Side-chain substitutions in a minibinder against an SMI1/KNR4 family protein

The target was an SMI1/KNR4 family protein from Flavobacteriaceae: MTPIEFQKLWMNNSSENWVEFPIDQIEKSNLNEKTKEFLKIGFPEDAAPFLGFGLISYDGEFNTIQNYYDDYELDDKTNNYWIFGSDNNGNPICIDSSDNDKLIILDHEQEFEFMETMNKNIAELASSILLYRNFVEKTNKEFGEDGLFESQFTEKHLTELENEFKKLNPNYYIESSFWDNEIENLRAEIE

The starting design was a 64-residue minibinder: MSPRALIKEVYRLWRKYKDTLSDDEFRELAKEFLKEEFGLSEEDAEFIFNLFAQMLRQTGGELR

The target site combined a hydrophobic patch (Phe50, Leu148, Phe149) with acidic residues, including Asp46, Asp146, Glu150 and Glu189. The binder met it with helices 1 and 3. All structures and outcomes described here were computed, and none was measured experimentally. Each round tested a substitution against the parent sequence, the best design up to that point.

In round 1, p.Tyr11Leu in helix 1 gave a design predicted to bind much more weakly. The tyrosine had packed against the target's Glu145, Phe149 and Glu150 and hydrogen-bonded to Asp146. With leucine, the binder could not be placed reliably, which suggests a need for the ring, its hydroxyl or both.

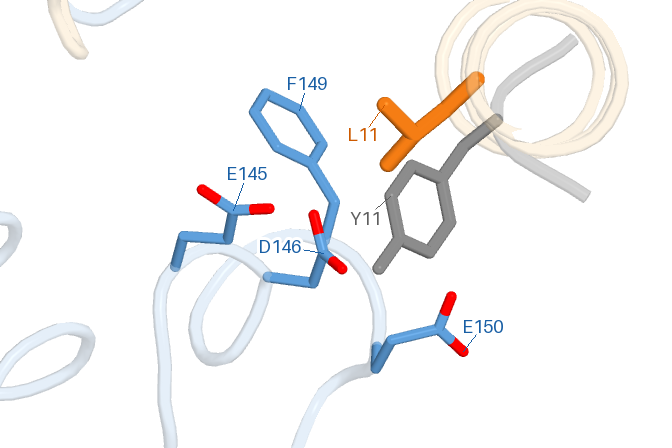
The p.Tyr11Leu substitution is shown with the old side chain gray, the new one orange, and target Glu145, Asp146, Phe149 and Glu150 blue. Throughout, dashed lines are the polar contacts of just the one model drawn; only those that persist from model to model count as bonds in the text.

Round 2 introduced p.Phe47Val in helix 3, and the binder was predicted to bind more tightly. Phenylalanine had rested against target Asn88 and Asn89. Valine touched only Asn89, while binder Gln54 gained a hydrogen bond to Asn88. The smaller side chain may have given this polar loop room to meet a polar partner. This design became the parent sequence.

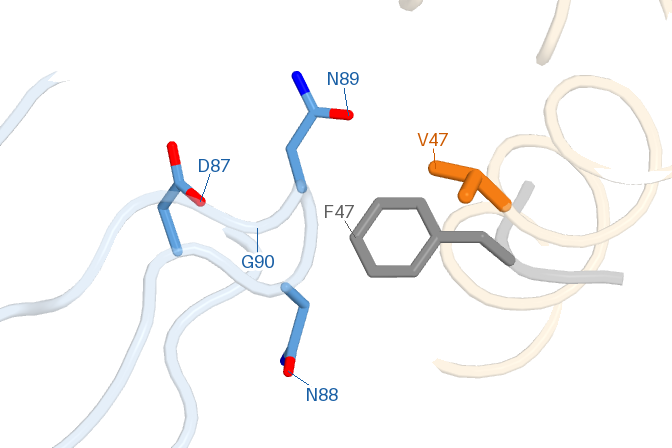
The p.Phe47Val substitution is shown beside target Asp87, Asn88, Asn89 and Gly90.

With p.Glu62Gly in round 3, predicted binding was essentially unchanged. Neither residue made a lasting contact with the target from this binder loop, and the substitution was not kept.

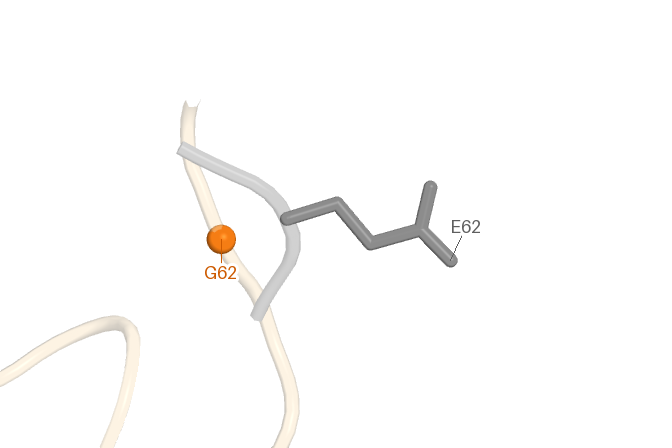
The p.Glu62Gly substitution appears with no target residue near enough to draw.

The round 4 variant, p.Arg15Asn, was predicted to bind about as tightly as the parent sequence. Arginine had formed salt bridges from helix 1 to target Asp146 and Glu150, whereas asparagine found no stable partner. Those bridges may have added little, as often happens when water competes for charged groups. Arginine was retained.

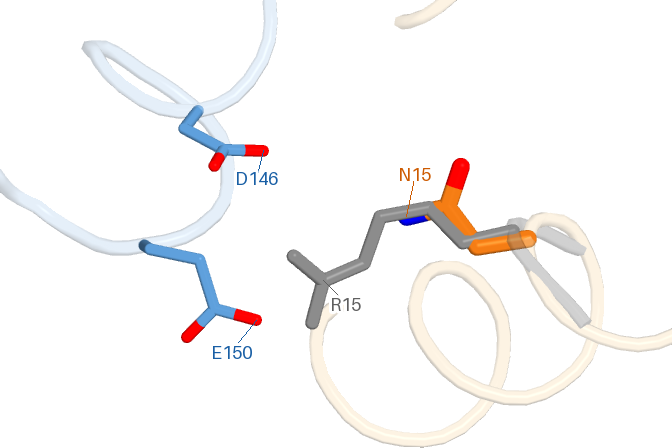
Target Asp146 and Glu150 are drawn beside p.Arg15Asn.

In round 5, p.Thr59His in helix 3 was predicted to make the design bind far more weakly. Threonine had nestled among target Asn140, Glu145, Leu148 and Phe149; histidine kept Leu148 and Phe149 and reached Val136. The backbone hydrogen bond from binder Gln58 to target Asn140 disappeared, as did some packing by binder Tyr11. New hydrogen bonds to the target backbone from Tyr11, Gln54 and Gln58 apparently could not compensate for a poorly fitting ring.

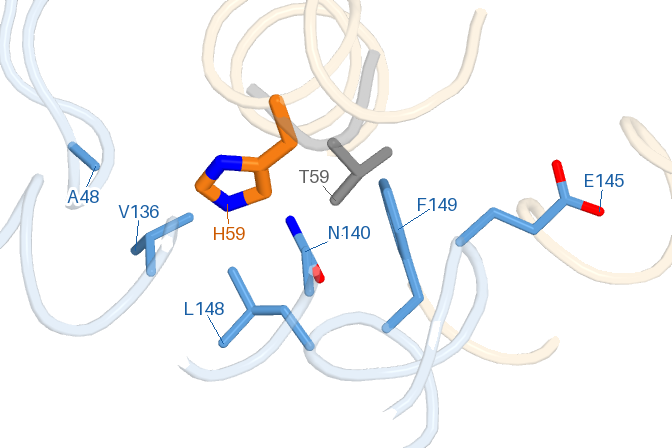
The p.Thr59His substitution is shown among target Val136, Asn140, Glu145, Leu148 and Phe149.

Round 6 tested p.Arg4Phe, which was predicted to bind more weakly. In the parent sequence, this helix 1 arginine formed salt bridges with target Glu182 and Glu189. Phenylalanine merely lay against Glu189, and its uncharged ring was probably a poor match for that acidic surface.

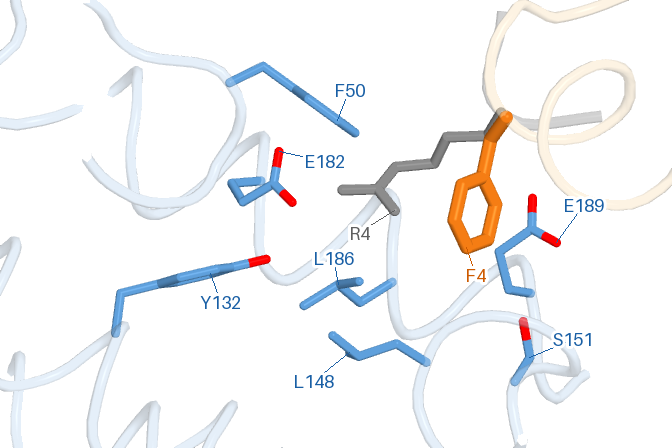
Target Phe50, Glu182, Leu186 and Glu189 are among the residues drawn around p.Arg4Phe.

After p.Gln54Arg in round 7, the design was predicted to bind more weakly. From helix 3, both residues packed against target Phe50 and hydrogen-bonded to the backbone of target Leu51. Arginine, however, exchanged the hydrogen bond to target Asn88 for a salt bridge with Asp46. Complementary charge seemed less useful here than the fit of the neutral amide.

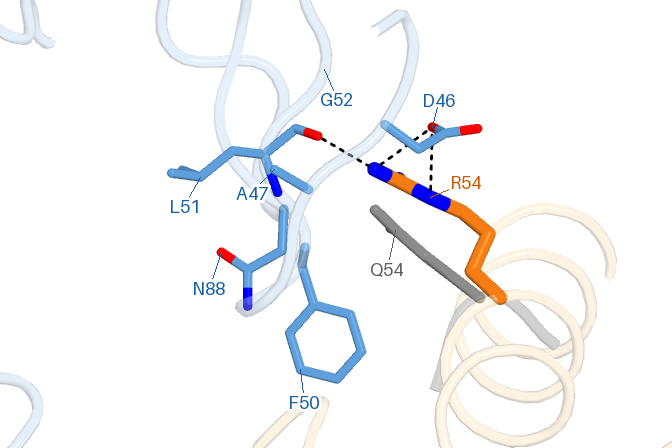
The p.Gln54Arg substitution is shown with target Asp46, Phe50, Leu51 and Asn88.

Round 8 brought p.Thr59Tyr, a variant predicted to bind much more weakly. Tyrosine reached target Val136 and hydrogen-bonded to the Leu148 backbone, but gave up threonine's contact with Phe149. Binder Gln58 again lost its backbone hydrogen bond to target Asn140, suggesting that the ring displaced this end of helix 3.

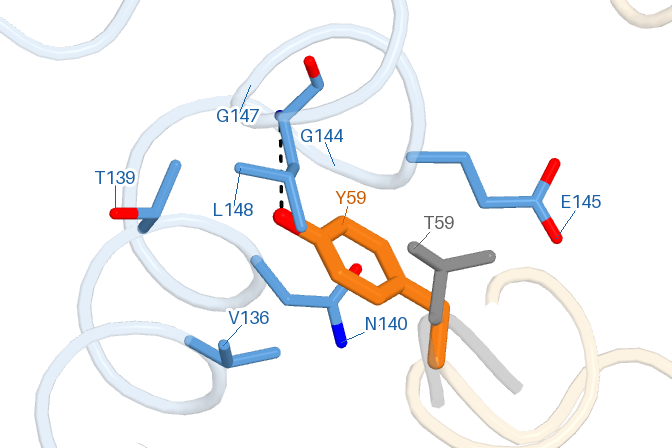
Target Val136, Asn140, Glu145 and Leu148 appear around p.Thr59Tyr.

The design carrying p.Thr59Asn, in round 9, was predicted to bind more weakly. Of threonine's target partners, only Phe149 remained, and the bond between binder Gln58 and target Asn140 was lost, although binder Arg4 and Arg12 gained some packing. Because asparagine is close to threonine in size, bulk alone seemed insufficient as an explanation; threonine's branched shape and methyl group probably mattered too.

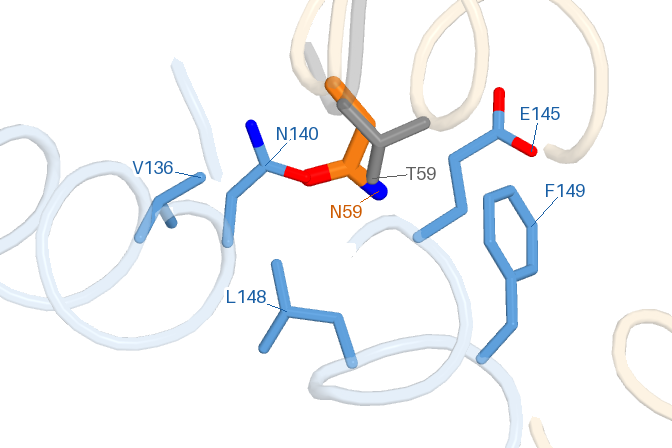
The p.Thr59Asn substitution is drawn with target Val136, Asn140, Glu145, Leu148 and Phe149.

In round 10, p.Gln54Ser yielded a binder predicted to bind more weakly. Serine kept none of glutamine's contacts with target Phe50, Leu51 and Asn88, presumably because it was too short to reach them. Binder Arg4 also lost its salt bridge with target Glu189.

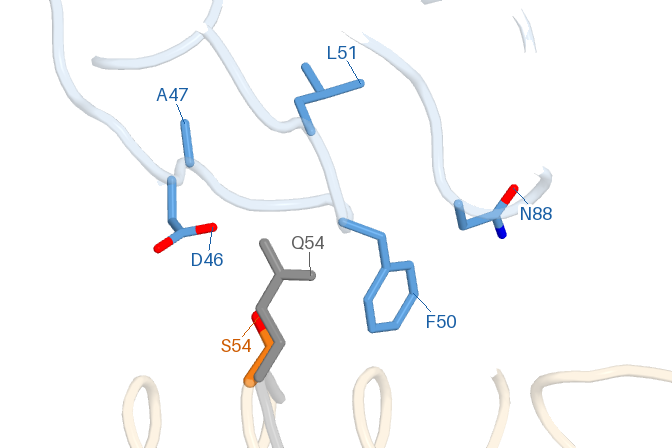
Target Asp46, Ala47, Phe50, Leu51 and Asn88 are shown around p.Gln54Ser.

Round 11 examined p.Thr59Trp, and this design was predicted to bind far more weakly. Tryptophan packed against target Val136 and Leu148 but lost threonine's contacts with Glu145 and Phe149. The backbone hydrogen bond to target Asn140 passed from binder Gln58 to Trp59, and binder Arg4 gained a hydrogen bond to the target's Leu148 backbone. A ring again appeared to fit only by rearranging the interface.

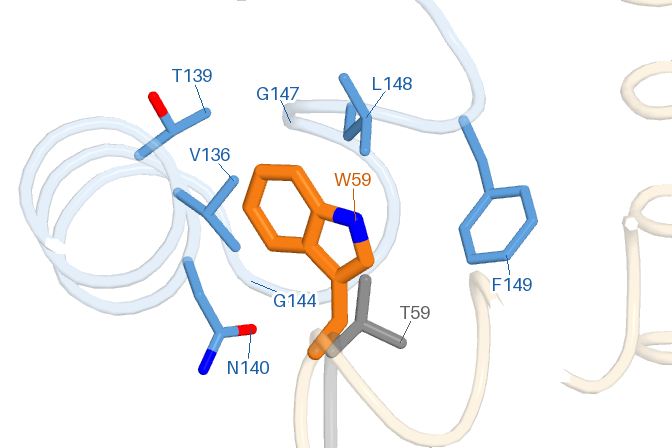
The p.Thr59Trp substitution appears with target Val136, Asn140, Leu148 and Phe149.

With p.Arg57Tyr in round 12, the binder was predicted to bind much more weakly. The salt bridge from this helix 3 arginine to target Asp46 vanished, and tyrosine only grazed target Ser15 and Glu16. Binder Tyr11 also lost its packing against target Glu150, and binder Gln54 its hydrogen bond to Asn88, so the bridge may have helped to position the whole binder.

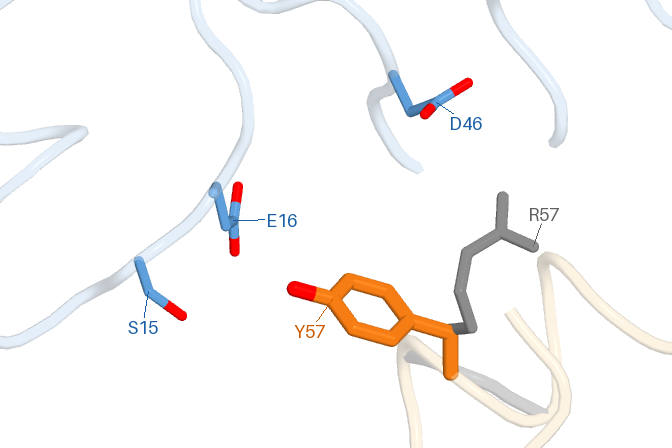
Target Ser15, Glu16 and Asp46 are drawn beside p.Arg57Tyr.

The round 13 variant, p.Lys8Trp, was predicted to bind far more weakly. From helix 1, lysine had lain against target Phe149, hydrogen-bonded to Ser151 and formed a salt bridge with Glu189. No dependable arrangement of the complex emerged with tryptophan, leaving lost charge and added bulk as plausible but unresolved causes.

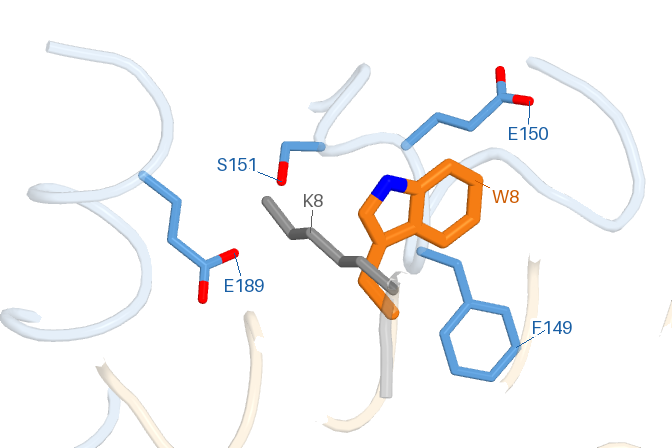
The p.Lys8Trp substitution is shown with target Phe149, Glu150, Ser151 and Glu189.

In round 14, p.Gln58His in helix 3 gave a design predicted to bind more tightly. Histidine preserved glutamine's packing against target Ala48 and its backbone hydrogen bond to Asn140, while adding packing and a hydrogen bond with Asp46. Engaging that carboxylate without sacrificing existing contacts probably explained the gain. The substitution joined p.Phe47Val in the parent sequence.

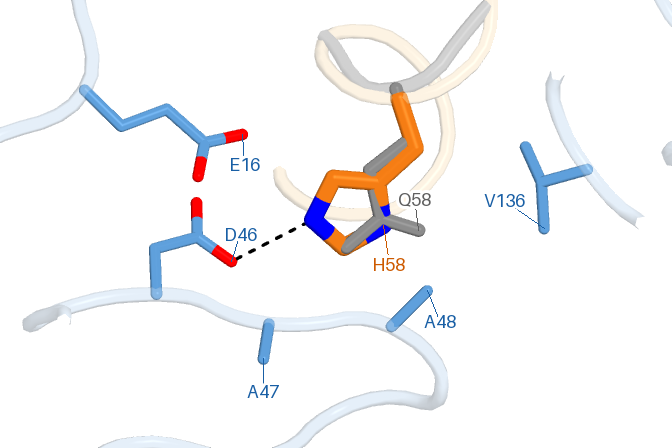
Target Glu16, Asp46, Ala47, Ala48 and Val136 appear around p.Gln58His.

Round 15 introduced p.Lys8Arg, and the result was predicted to bind more tightly. Arginine maintained the contact with target Phe149 and the salt bridge to Glu189, and replaced the Ser151 hydrogen bond with packing against Glu150. Its broad, charged guanidinium group may suit this aromatic and acidic surface. However, binder Arg4 lost its bridge to Glu189 and binder His58 its packing against Asp46, so the contacts did not fully explain the improvement. The substitution was carried forward.

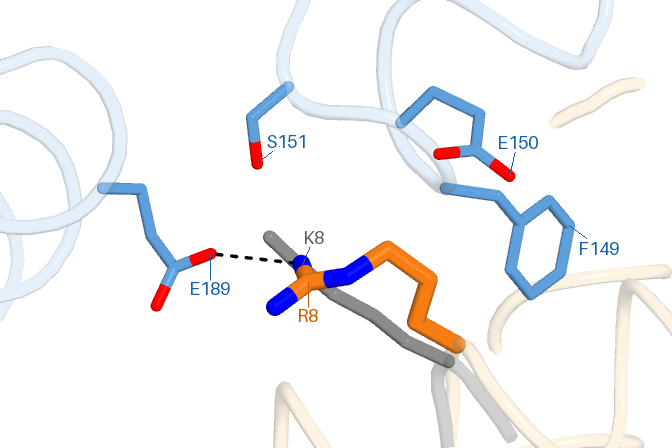
The p.Lys8Arg substitution is drawn beside target Phe149, Glu150, Ser151 and Glu189.

In round 16, p.Phe52Trp left predicted binding about the same. Either ring packed from helix 3 against target Phe149, and the larger one found no new partner. The parent sequence kept phenylalanine.

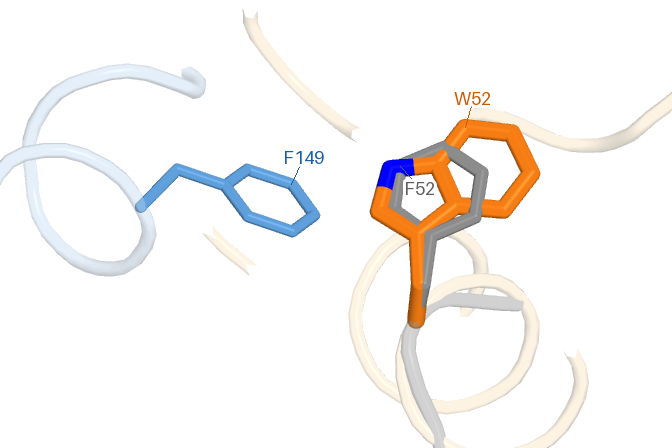
Target Phe149 is shown next to p.Phe52Trp.

With p.Phe52Ile in round 17, the design was predicted to bind much more weakly. Whereas phenylalanine had rested against target Phe149, the isoleucine variant could not be positioned with confidence. Since tryptophan was tolerated, an aromatic ring seemed necessary, whether for that contact or for the binder's own fold.

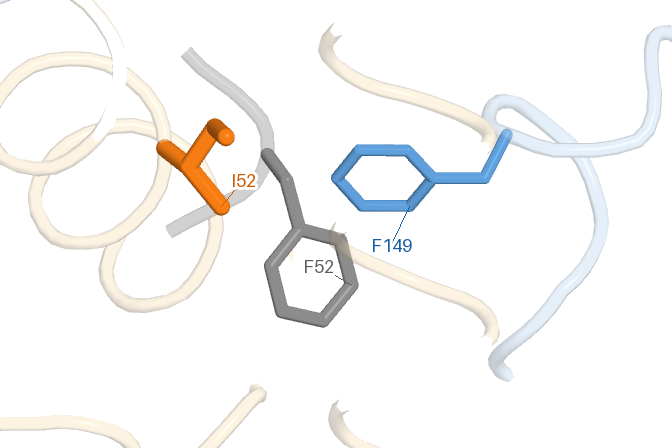
The p.Phe52Ile substitution is shown next to target Phe149.

The best design overall combined p.Lys8Arg, p.Phe47Val and p.Gln58His. It had a confidently modelled interface and was predicted to bind far more tightly than the starting design.

Its sequence was: MSPRALIREVYRLWRKYKDTLSDDEFRELAKEFLKEEFGLSEEDAEVIFNLFAQMLRHTGGELR

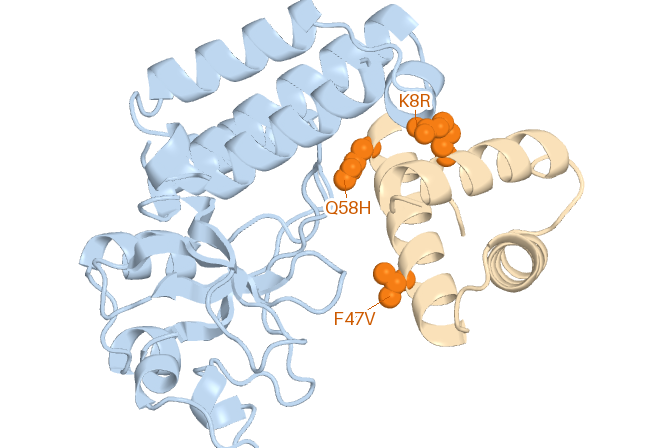
The whole final complex is shown with the target pale blue, the binder pale orange and the side chains that differ from the start as orange spheres.

Taken together, the predictions favored a binder that covered the target's Phe50, Leu148 and Phe149 with hydrophobic side chains and met the nearby acids with positive charges and hydrogen-bond donors. Binder Ile7, Leu51, Met55 and Leu56 supplied much of that cover, although they were never varied. Around target Phe149, the preferred binder residues were tyrosine at 11, an aromatic ring at 52 and threonine at 59. Toward the acids, the predictions favored arginine at 4, 8 and 57 and histidine at 58, and near target Asn88 and Asn89 they favored a compact valine at 47 and glutamine at 54. Positions 15 and 62 tolerated the substitutions tried.

The predictions argued against replacing the charges at binder positions 4, 8 or 57 with aromatic rings, exchanging the rings at 11 or 52 for branched aliphatic side chains, and putting arginine or serine at 54. They also disfavored every replacement tried for Thr59, particularly the bulky rings, even when these made new contacts.